A nanobody against UPF0102 protein CMI26_00155

The starting design was a 124-residue nanobody (VHH), modelled with its CDR2 and CDR3 loops against strands of UPF0102 protein CMI26_00155 from an Opitutae bacterium. All structures and effects described here were computed, and none was confirmed by experiment.

Target sequence: MALKSWLDQTLLQRFIESIYWRIIGLSNDANRAERGRYGEWLSCRFLKGKGYYVLFANWRNPKDRRDEIDLICKDKEVLVFVEVRARSTSSLVSGYDSLTPRKRRALLRACKSYLNQRKQRPKHFRLDIIEVDLPAGTEGKPEIFHHENIALFPHRFH

Starting nanobody: QVQLVESGGGLVQAGDSLRLACAASGITLSTASVGWFRQAPGKEREYIARIRWTDGSTYYADSVKGRYTISRDNAKNTAYLQMNSLKPEDTANYYCAAKPRTGNSRYGSFGAYWGQGTQVTVSS

The predicted pose of the binder on its target:
């Protein structure tokens, strides 16, 4: 009873949230968790608009919950793993962004886990990064930067 | 290959105006966000202005708001920073940066492209 009522309220909240985002955008008071959900929501819409088919959002390895992948998509016949990074408007200052060695190892482990759990291993796959620059206040629309084919997989893995 | 080349810096007197230009090759500025930054000796780099590709909206730091105007000319693939009512405090090396909507990264690296900078010196 209480758990079902709580879940219904949570689903309603996420539904209202998505309607608000579609019409208004991200609220000025958004906390880090909401900014993250918004960035992922925008990334999903962006990829669908490019003709990608989204297979999973927030995939977690059922055998090891530490392994997670933000989005798993198909671009025609290519399986695309996507890491989403939401950033403030001022993040243009950062200059060079790169995956840390630790982040690269975690992503590689998670992607390997997904690939190894397929009945038939996908022939073509890659990693993309989507950066979402979120405006502060009412400065304008979010900006999405799609970085295709980030080197992650060693040659021998294919 | 992407190149951003700043020009238009120089020595001026307080109250003067200057117009900086950032000419781009290898990327199309109409689909890139363009920003201007400055760094005075002994100080941290300051983010002073930006024009977004999505809707052309602008940002200005409080230190320059009302005096500086960012713009771009898509036909010339060039961004501009008009600087009016210059003060000695505006003395700095000025940099443009651009981040294209879609890029291809290698070895996990991605980010904005930067120019080499142009010096602006404002004497009293």
């Amino acid at each position: 009873m209480a758990l079902k009522s709580w879940l219904d309220q949570t689903l309603l909240q996420r539904f209202i949230e998505s309607i608000y985002w579609r019409i208004i955008g991200l609220s000025n008071d958004a906390n880090r968790a909401e900014r993250g959900r918004y960035g992922e929501w925008l990334s999903c819409r962006f990829l669908k608009g490019k003709g990608y088919y989204v297979l999973f959002a927030n995939w977690r390895n059922p055998k090891d919950r530490r392994d997670e992948i933000d989005l798993i998509c198909k671009d025609k016949e290519v399986l695309v793993f996507v890491e989403v990074r939401a950033r403030s408007t001022s993040s243009l200052v950062s200059g060079y962004d790169s995956l840390t060695p630790r982040k690269r190892r975690a992503l590689l482990r998670a992607c390997k886990s997904y690939l190894n759990q397929r009945k038939q291993r996908p022939k073509h796959f890659r990693l993309d990064i989507i950066e979402v620059d979120l405006p502060a206040g009412t400065e304008g629309k979010p900006e999405i930067f799609h970085h295709e084919n980030i080197a992650l997989f060693p040659h021998r893995f294919h | 290959q992407v190149q951003l080349v700043e020009s238009g810096g120089g020595l001026v007197q307080a109250g003067d105006s200057l117009r900086l230009a950032c000419a781009a090759s290898g990327i199309t500025l109409s689909t890139a966000s363009v920003g201007w930054f400055r760094q005075a000796p002994g100080k941290e780099r300051e983010y002073i202005a930006r024009i977004r590709w999505t809707d052309g909206s602008t940002y200005y730091a409080d230190s320059v708001k009302g005096r500086y105007t960012i713009s771009r000319d898509n036909a010339k693939n060039t961004a501009y920073l008009q600087m009016n009512s210059l003060k000695p405090e505006d003395t700095a090396n000025y940099y443009c940066a651009a981040k294209p909507r879609t890029g291809n990264s290698r070895y996990g690296s991605f980010g904005a492209y930067w120019g080499q900078g142009t010096q602006v010196t404002v004497s009293s």

Numbering runs sequentially along each chain, without an antibody scheme, and residues are the binder's unless marked as the target's. In CDR3, R101 and G103 paired backbone to backbone with the target strand carrying H146 and E148. K99 formed a salt bridge with target E131, and F110 nestled among target residues including I129 and H147. S33 of CDR1 and R52, W53 and T54 of CDR2 gathered around target E143, while framework residues rested on target V93 and G95. Each round altered the best design so far, the incumbent.

Round 1. G35→L, K99→F and R106→Q sent computed binding sharply down. K99 had lain against target L92 and F145 while pairing with target E131, a charge that phenylalanine cannot complement. That loss plausibly mattered, but the variant could not be placed reliably, and the substitutions were not separated.

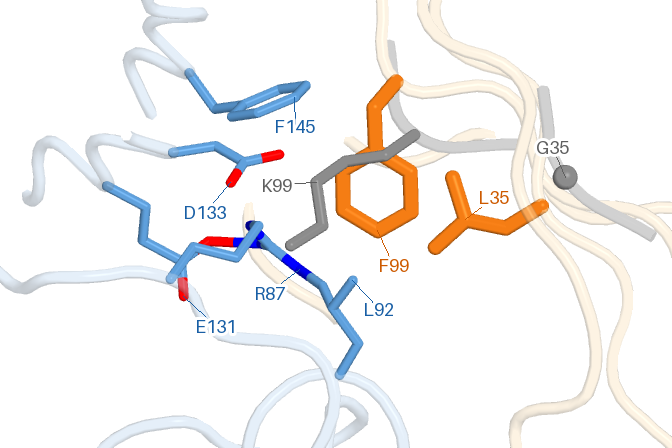
K99→F and G35→L near target L92, E131 and F145, with old side chains gray, new ones orange and target residues blue. Dashes in these pictures mark polar contacts in a single prediction; the text counts only contacts that most of the models share.

Round 2. With R50→T, T102→Q and R106→L, computed binding went down. R50 in CDR2 had hydrogen-bonded to the backbone of target T89, whereas T102 and R106 only grazed the target. Threonine may be too short for that role, though no dependable pose emerged to show it.

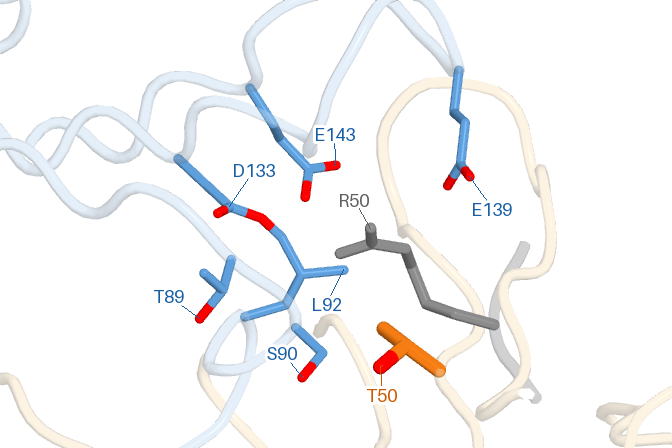
R50→T beside target T89, S90 and L92.

Round 3. K99→Y, R101→Y and Y107→Q took computed binding far down. CDR3 gave up positive charge, including the lysine paired with target E131, and the residue bonded to the backbone of target H146 became aromatic. Either change could have hurt, but the new contacts were too uncertain to read.

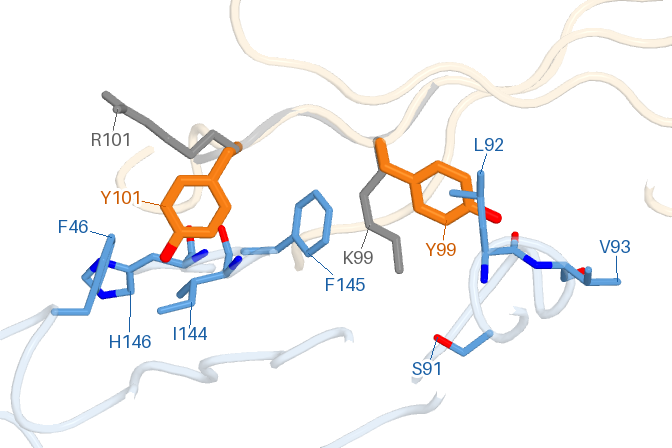
K99→Y and R101→Y laid onto the earlier pose, near target F46, F145 and H146.

Round 4. After K99→R, S105→P and S109→G, computed binding went down, leaving the starting design as the incumbent. Both serines had made only marginal contact, and the variant's placement was unclear. Arginine kept the charge at 99, so its larger head, or the backbone effects of proline and glycine, may have disturbed CDR3.

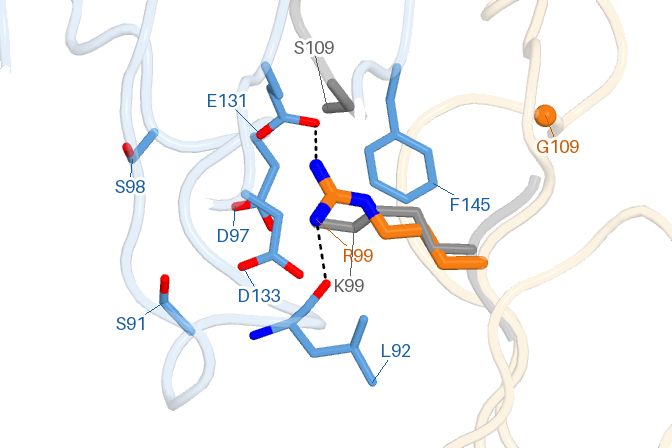
K99→R and S109→G with target D97, S98, E131 and F145.

Round 5. T54→S and G103→S moved computed binding up, and both were carried forward. S103 kept the backbone pairing with target H146 and E148 and added a hydrogen bond to target H147. Position 54 exchanged packing on target E143 for a backbone hydrogen bond to it. A small hydroxyl probably suits the paired strand, although either substitution could have supplied the gain.

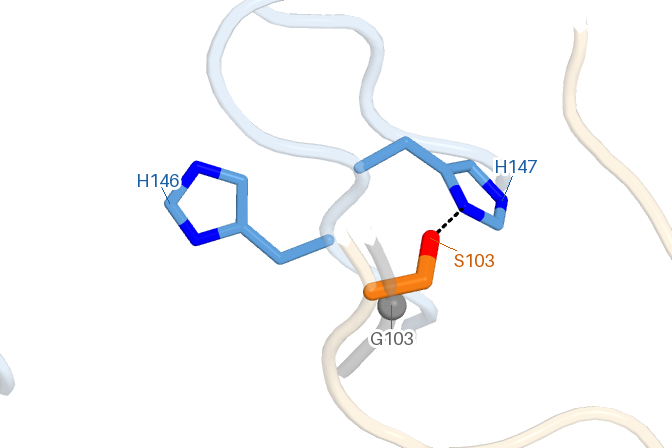
G103→S next to target H146 and H147.

Round 6. The CDR2 substitutions R52→S, W53→L and Y59→D brought computed binding down. S52 hydrogen-bonded to target E143 but lacked arginine's salt bridge to target D133 and its bond to the backbone of target K141. L53 still touched target F145 but lost tryptophan's side-chain bond to target E143. Position 59 had no lasting contact either way, so the lost polar contacts seemed the likelier cause.

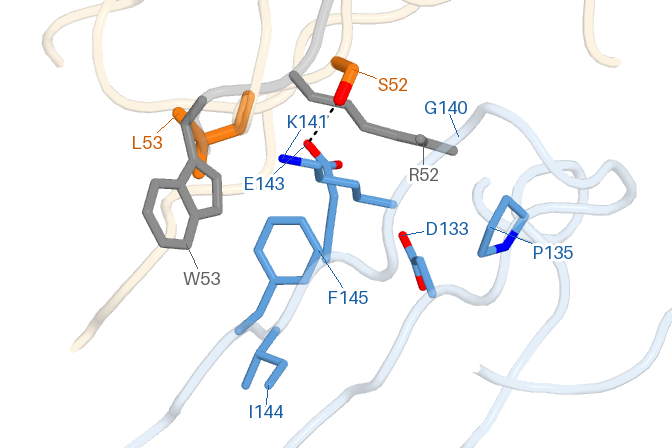
R52→S and W53→L facing target D133, K141, E143 and F145.

Round 7. With W53→Y, S54→E and S105→R, computed binding went up, giving a new incumbent. Y53 preserved the packing against target E143 and F145 and hydrogen-bonded to the backbone of target I144. E54 leaned on target K141. Where serine had only brushed the surface, R105 lay along target H147 and I150, bonded to that histidine and paired with the backbone of target E148. The gain may have come from either loop or both.

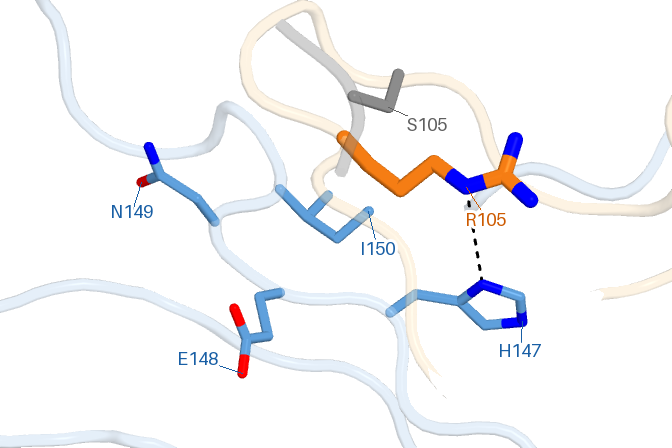
S105→R alongside target H147, E148 and I150.

Round 8. G108→L and F110→I drove computed binding steeply down. F110 had filled a site lined by target residues including R85, I129, H147 and I150. Branched isoleucine may fit poorly where a flat ring sat, and leucine at 108 may have crowded the loop. No trustworthy pose was available to distinguish these ideas.

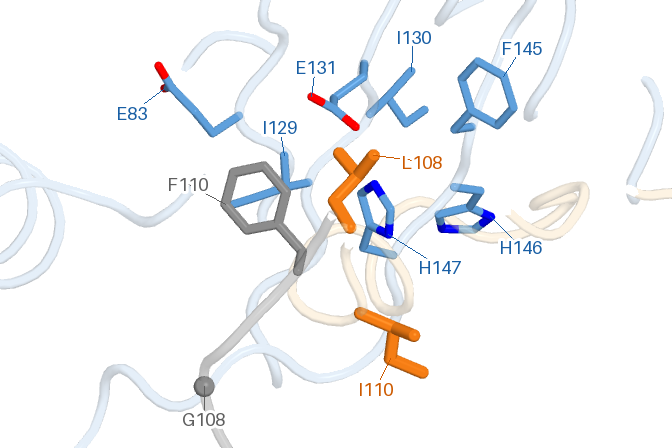
F110→I and G108→L superimposed on the earlier pose, by target I129, E131 and H147.

Round 9. Under R50→F and Y53→I, computed binding went down heavily. R50 had rested against target L92, and Y53 had combined ring packing with a bond to the backbone of target I144. Isoleucine offers neither ring nor hydroxyl, a plausible cost, though the variant's position on the target remained unresolved.

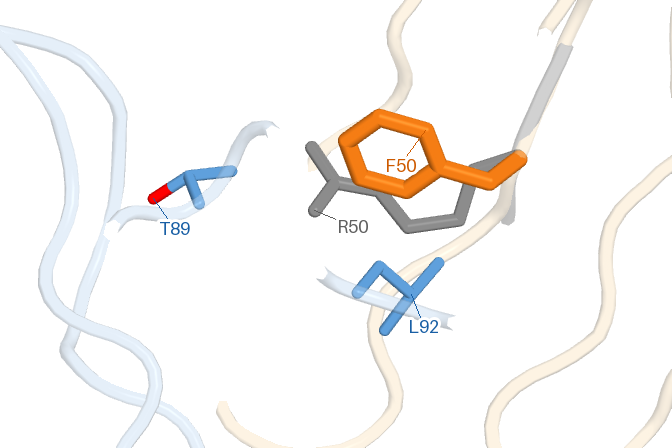
R50→F overlaid on the earlier pose, near target T89 and L92.

Round 10. Y53→R with P100→G also sent computed binding far down. R53 retained most of tyrosine's contacts but no longer packed against target E143, and R101 came away from target F46. Position 100 merely skimmed target F145 in both designs. These modest changes did not explain so large a drop; replacing rigid proline with glycine may have loosened CDR3.

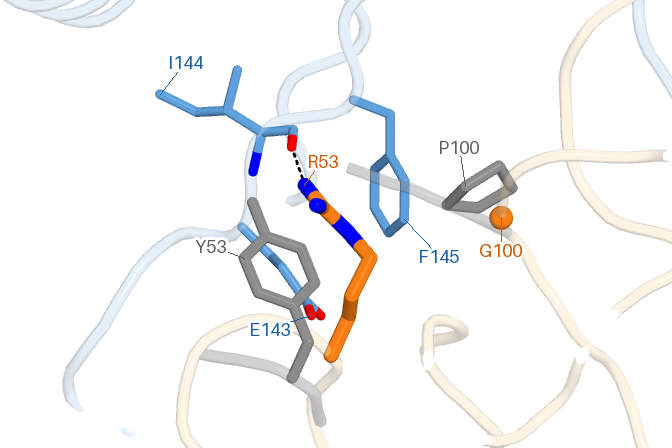
Y53→R and P100→G along target E143, I144 and F145.

Round 11. Following A97→K and R105→A, computed binding went down. A105 held on to the backbone of target E148 and to target I150 but let go of target H147. K97 hardly reached target S94, and framework F37 lost contact with target V93. An unpartnered charge at 97 or the smaller surface at 105 could have been responsible.

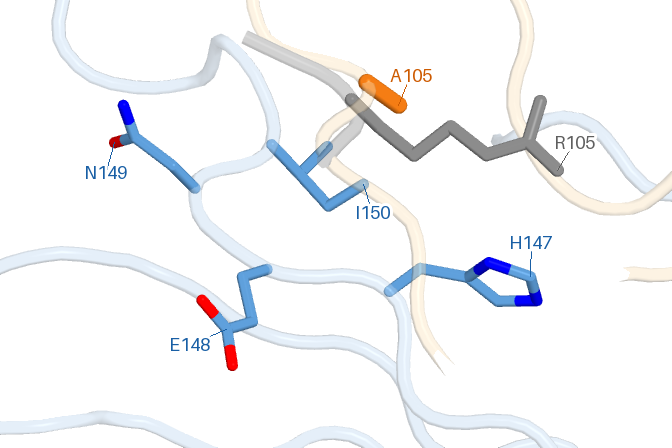
R105→A beside target H147, E148 and I150.

Round 12. K99→R, R101→P and T102→Y pushed computed binding down by a wide margin. R99 bridged to target D133 as well as target E131, but P101 lost the packing on target F46. Y102 traded a hydrogen bond to target K50 for one to target E148, and R105 parted from target H147. The added salt bridge apparently could not offset a poorer fit along the strand.

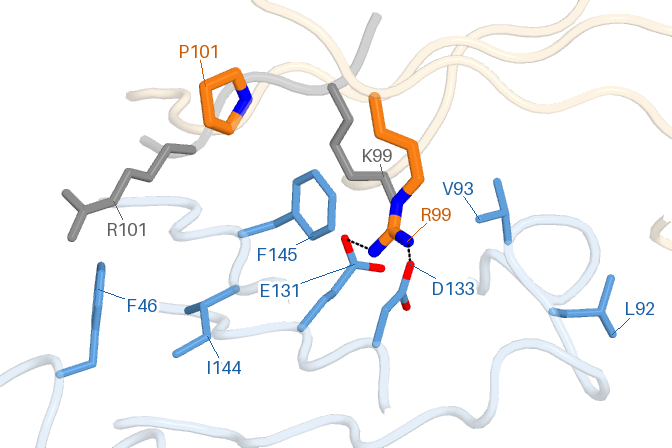
K99→R and R101→P among target F46, E131, D133 and F145.

Round 13. With R101→N, T102→R and R105→I, computed binding again went down sharply. Positions 101 and 103 lost their backbone bonds to target H146, and 105 lost its bond to target E148, suggesting that CDR3 had partly peeled off the strand. R102 also put a positive charge where threonine had bonded to target K50, a possible source of repulsion.

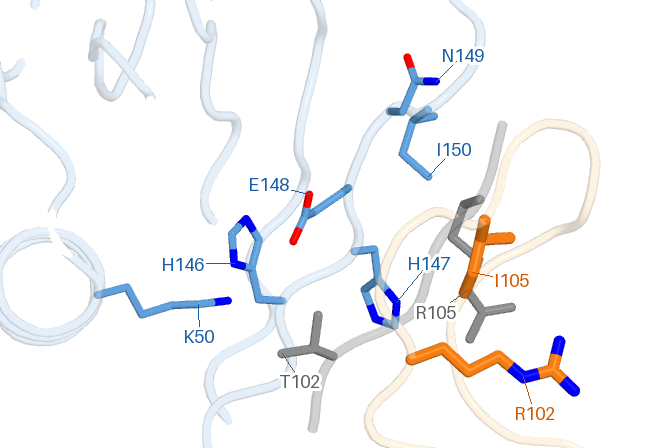
R105→I and T102→R near target K50, H146, H147 and E148.

Round 14. E54→P, N104→S and R105→I left computed binding about level, and the incumbent stayed. P54 packed against target K141 and E143, while 104 remained peripheral. This time I105 kept the backbone bond to target E148 and lay against target N149, I150 and A151. Isoleucine thus seemed tolerable, pointing to 101 and 102 as the likelier trouble in round 13.

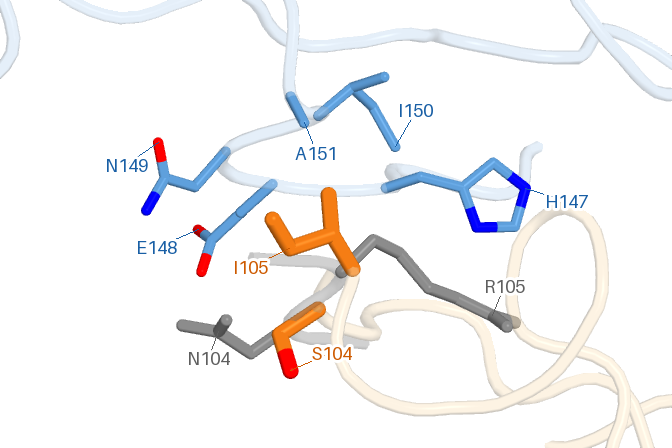
R105→I and N104→S along target H147 through A151.

Round 15. S33→D, P100→M and R101→M took computed binding a long way down. S33 had hydrogen-bonded to target E143, so aspartate there would be expected to meet a like charge. CDR3 also lost its proline and the arginine resting on target F46. Without a credible pose, these explanations remained tentative.

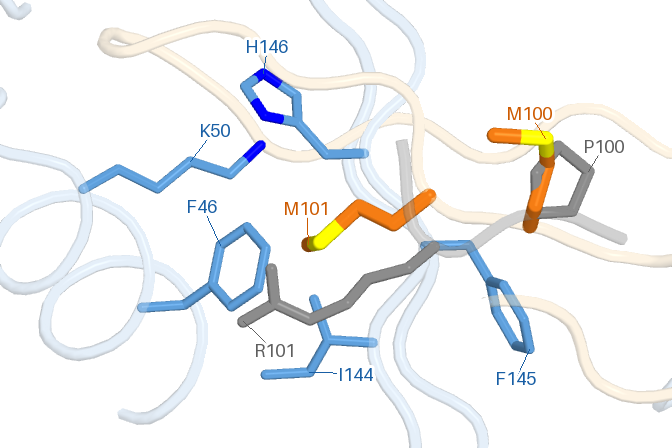
R101→M and P100→M laid onto the earlier pose, by target F46, K50 and F145.

Round 16. On making E54→D, A97→S and F110→A, computed binding went down. D54 gained a salt bridge to target K141, but the salt bridge from R52 and the backbone bond from Y53 to target E143 disappeared. S97 made no persistent contact, and A110 scarcely reached the site that phenylalanine had filled. As in round 8, losing the ring probably contributed.

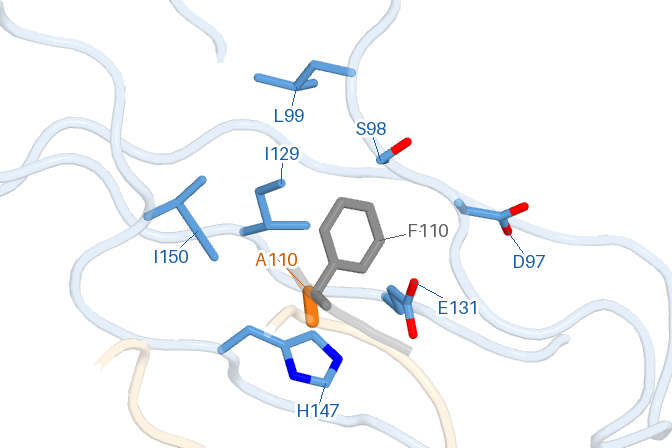
F110→A amid target D97, S98, I129, E131 and H147.

Round 17. E54→S, A97→L and R105→Q sent computed binding up, and this variant became the incumbent. S54 engaged target E143 through both backbone and side chain. L97 packed against target L92, which S33 now also touched, and Y107 settled on target A151. Q105 kept only faint contact, so the gains around target L92 and E143 plausibly outweighed what arginine had provided.

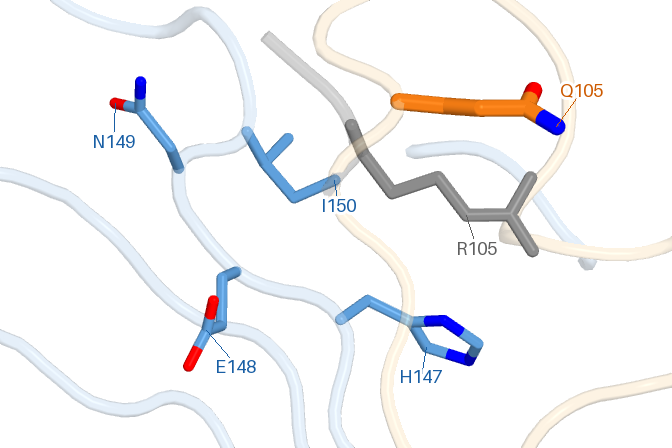
R105→Q next to target H147, E148, N149 and I150.

Round 18. With G35→A, R50→K and S103→G, computed binding went down. K50 left target L92 for target T89 and formed salt bridges with target D133 and E143, while A35 made little contact. G103 kept the backbone pairing but lost the bond to target H147. Together with round 5, this suggested a benefit from serine at 103, without isolating it.

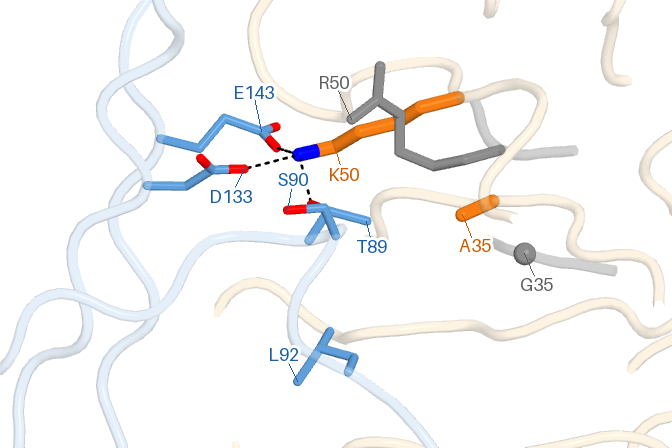
R50→K and G35→A near target T89, L92, D133 and E143.

The round 17 design was the best overall, with computed binding far above that of the start. It carried W53→Y, T54→S, A97→L, G103→S and S105→Q, and its interface was predicted with confidence.

Final nanobody: QVQLVESGGGLVQAGDSLRLACAASGITLSTASVGWFRQAPGKEREYIARIRYSDGSTYYADSVKGRYTISRDNAKNTAYLQMNSLKPEDTANYYCLAKPRTSNQRYGSFGAYWGQGTQVTVSS

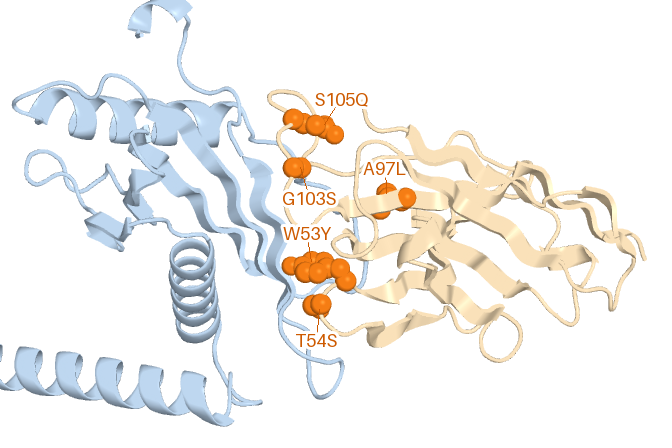
The whole final complex, with the target pale blue, the binder pale orange and side chains that differ from the start as orange spheres.

The predictions favored a binder whose CDR3 paired backbone to backbone with target H146 and E148. Along that stretch they preferred R101 against target F46, T102 bonded to target K50, and a small hydroxyl at 103 for target H147. Around it they favored lysine at 99 for target E131, a phenyl ring at 110 beside target I129, and hydrophobic leucine at 97 against target L92. Target E143 was best served by hydrogen-bonding serines at 33 and 54, arginine at 52 and an aromatic residue able to donate a hydrogen bond at 53. Positions 54 and 105 accepted varied side chains.

Because substitutions always came in groups, these preferences are inferences. The predictions disfavored designs that replaced R50, K99, P100 or R101, removed the ring at 53 or 110, or put an acid at 33. Even charge-preserving swaps at 50 and 99 appeared only in weaker-predicted designs, and extra salt bridges did not rescue computed binding when existing packing and hydrogen bonds were lost.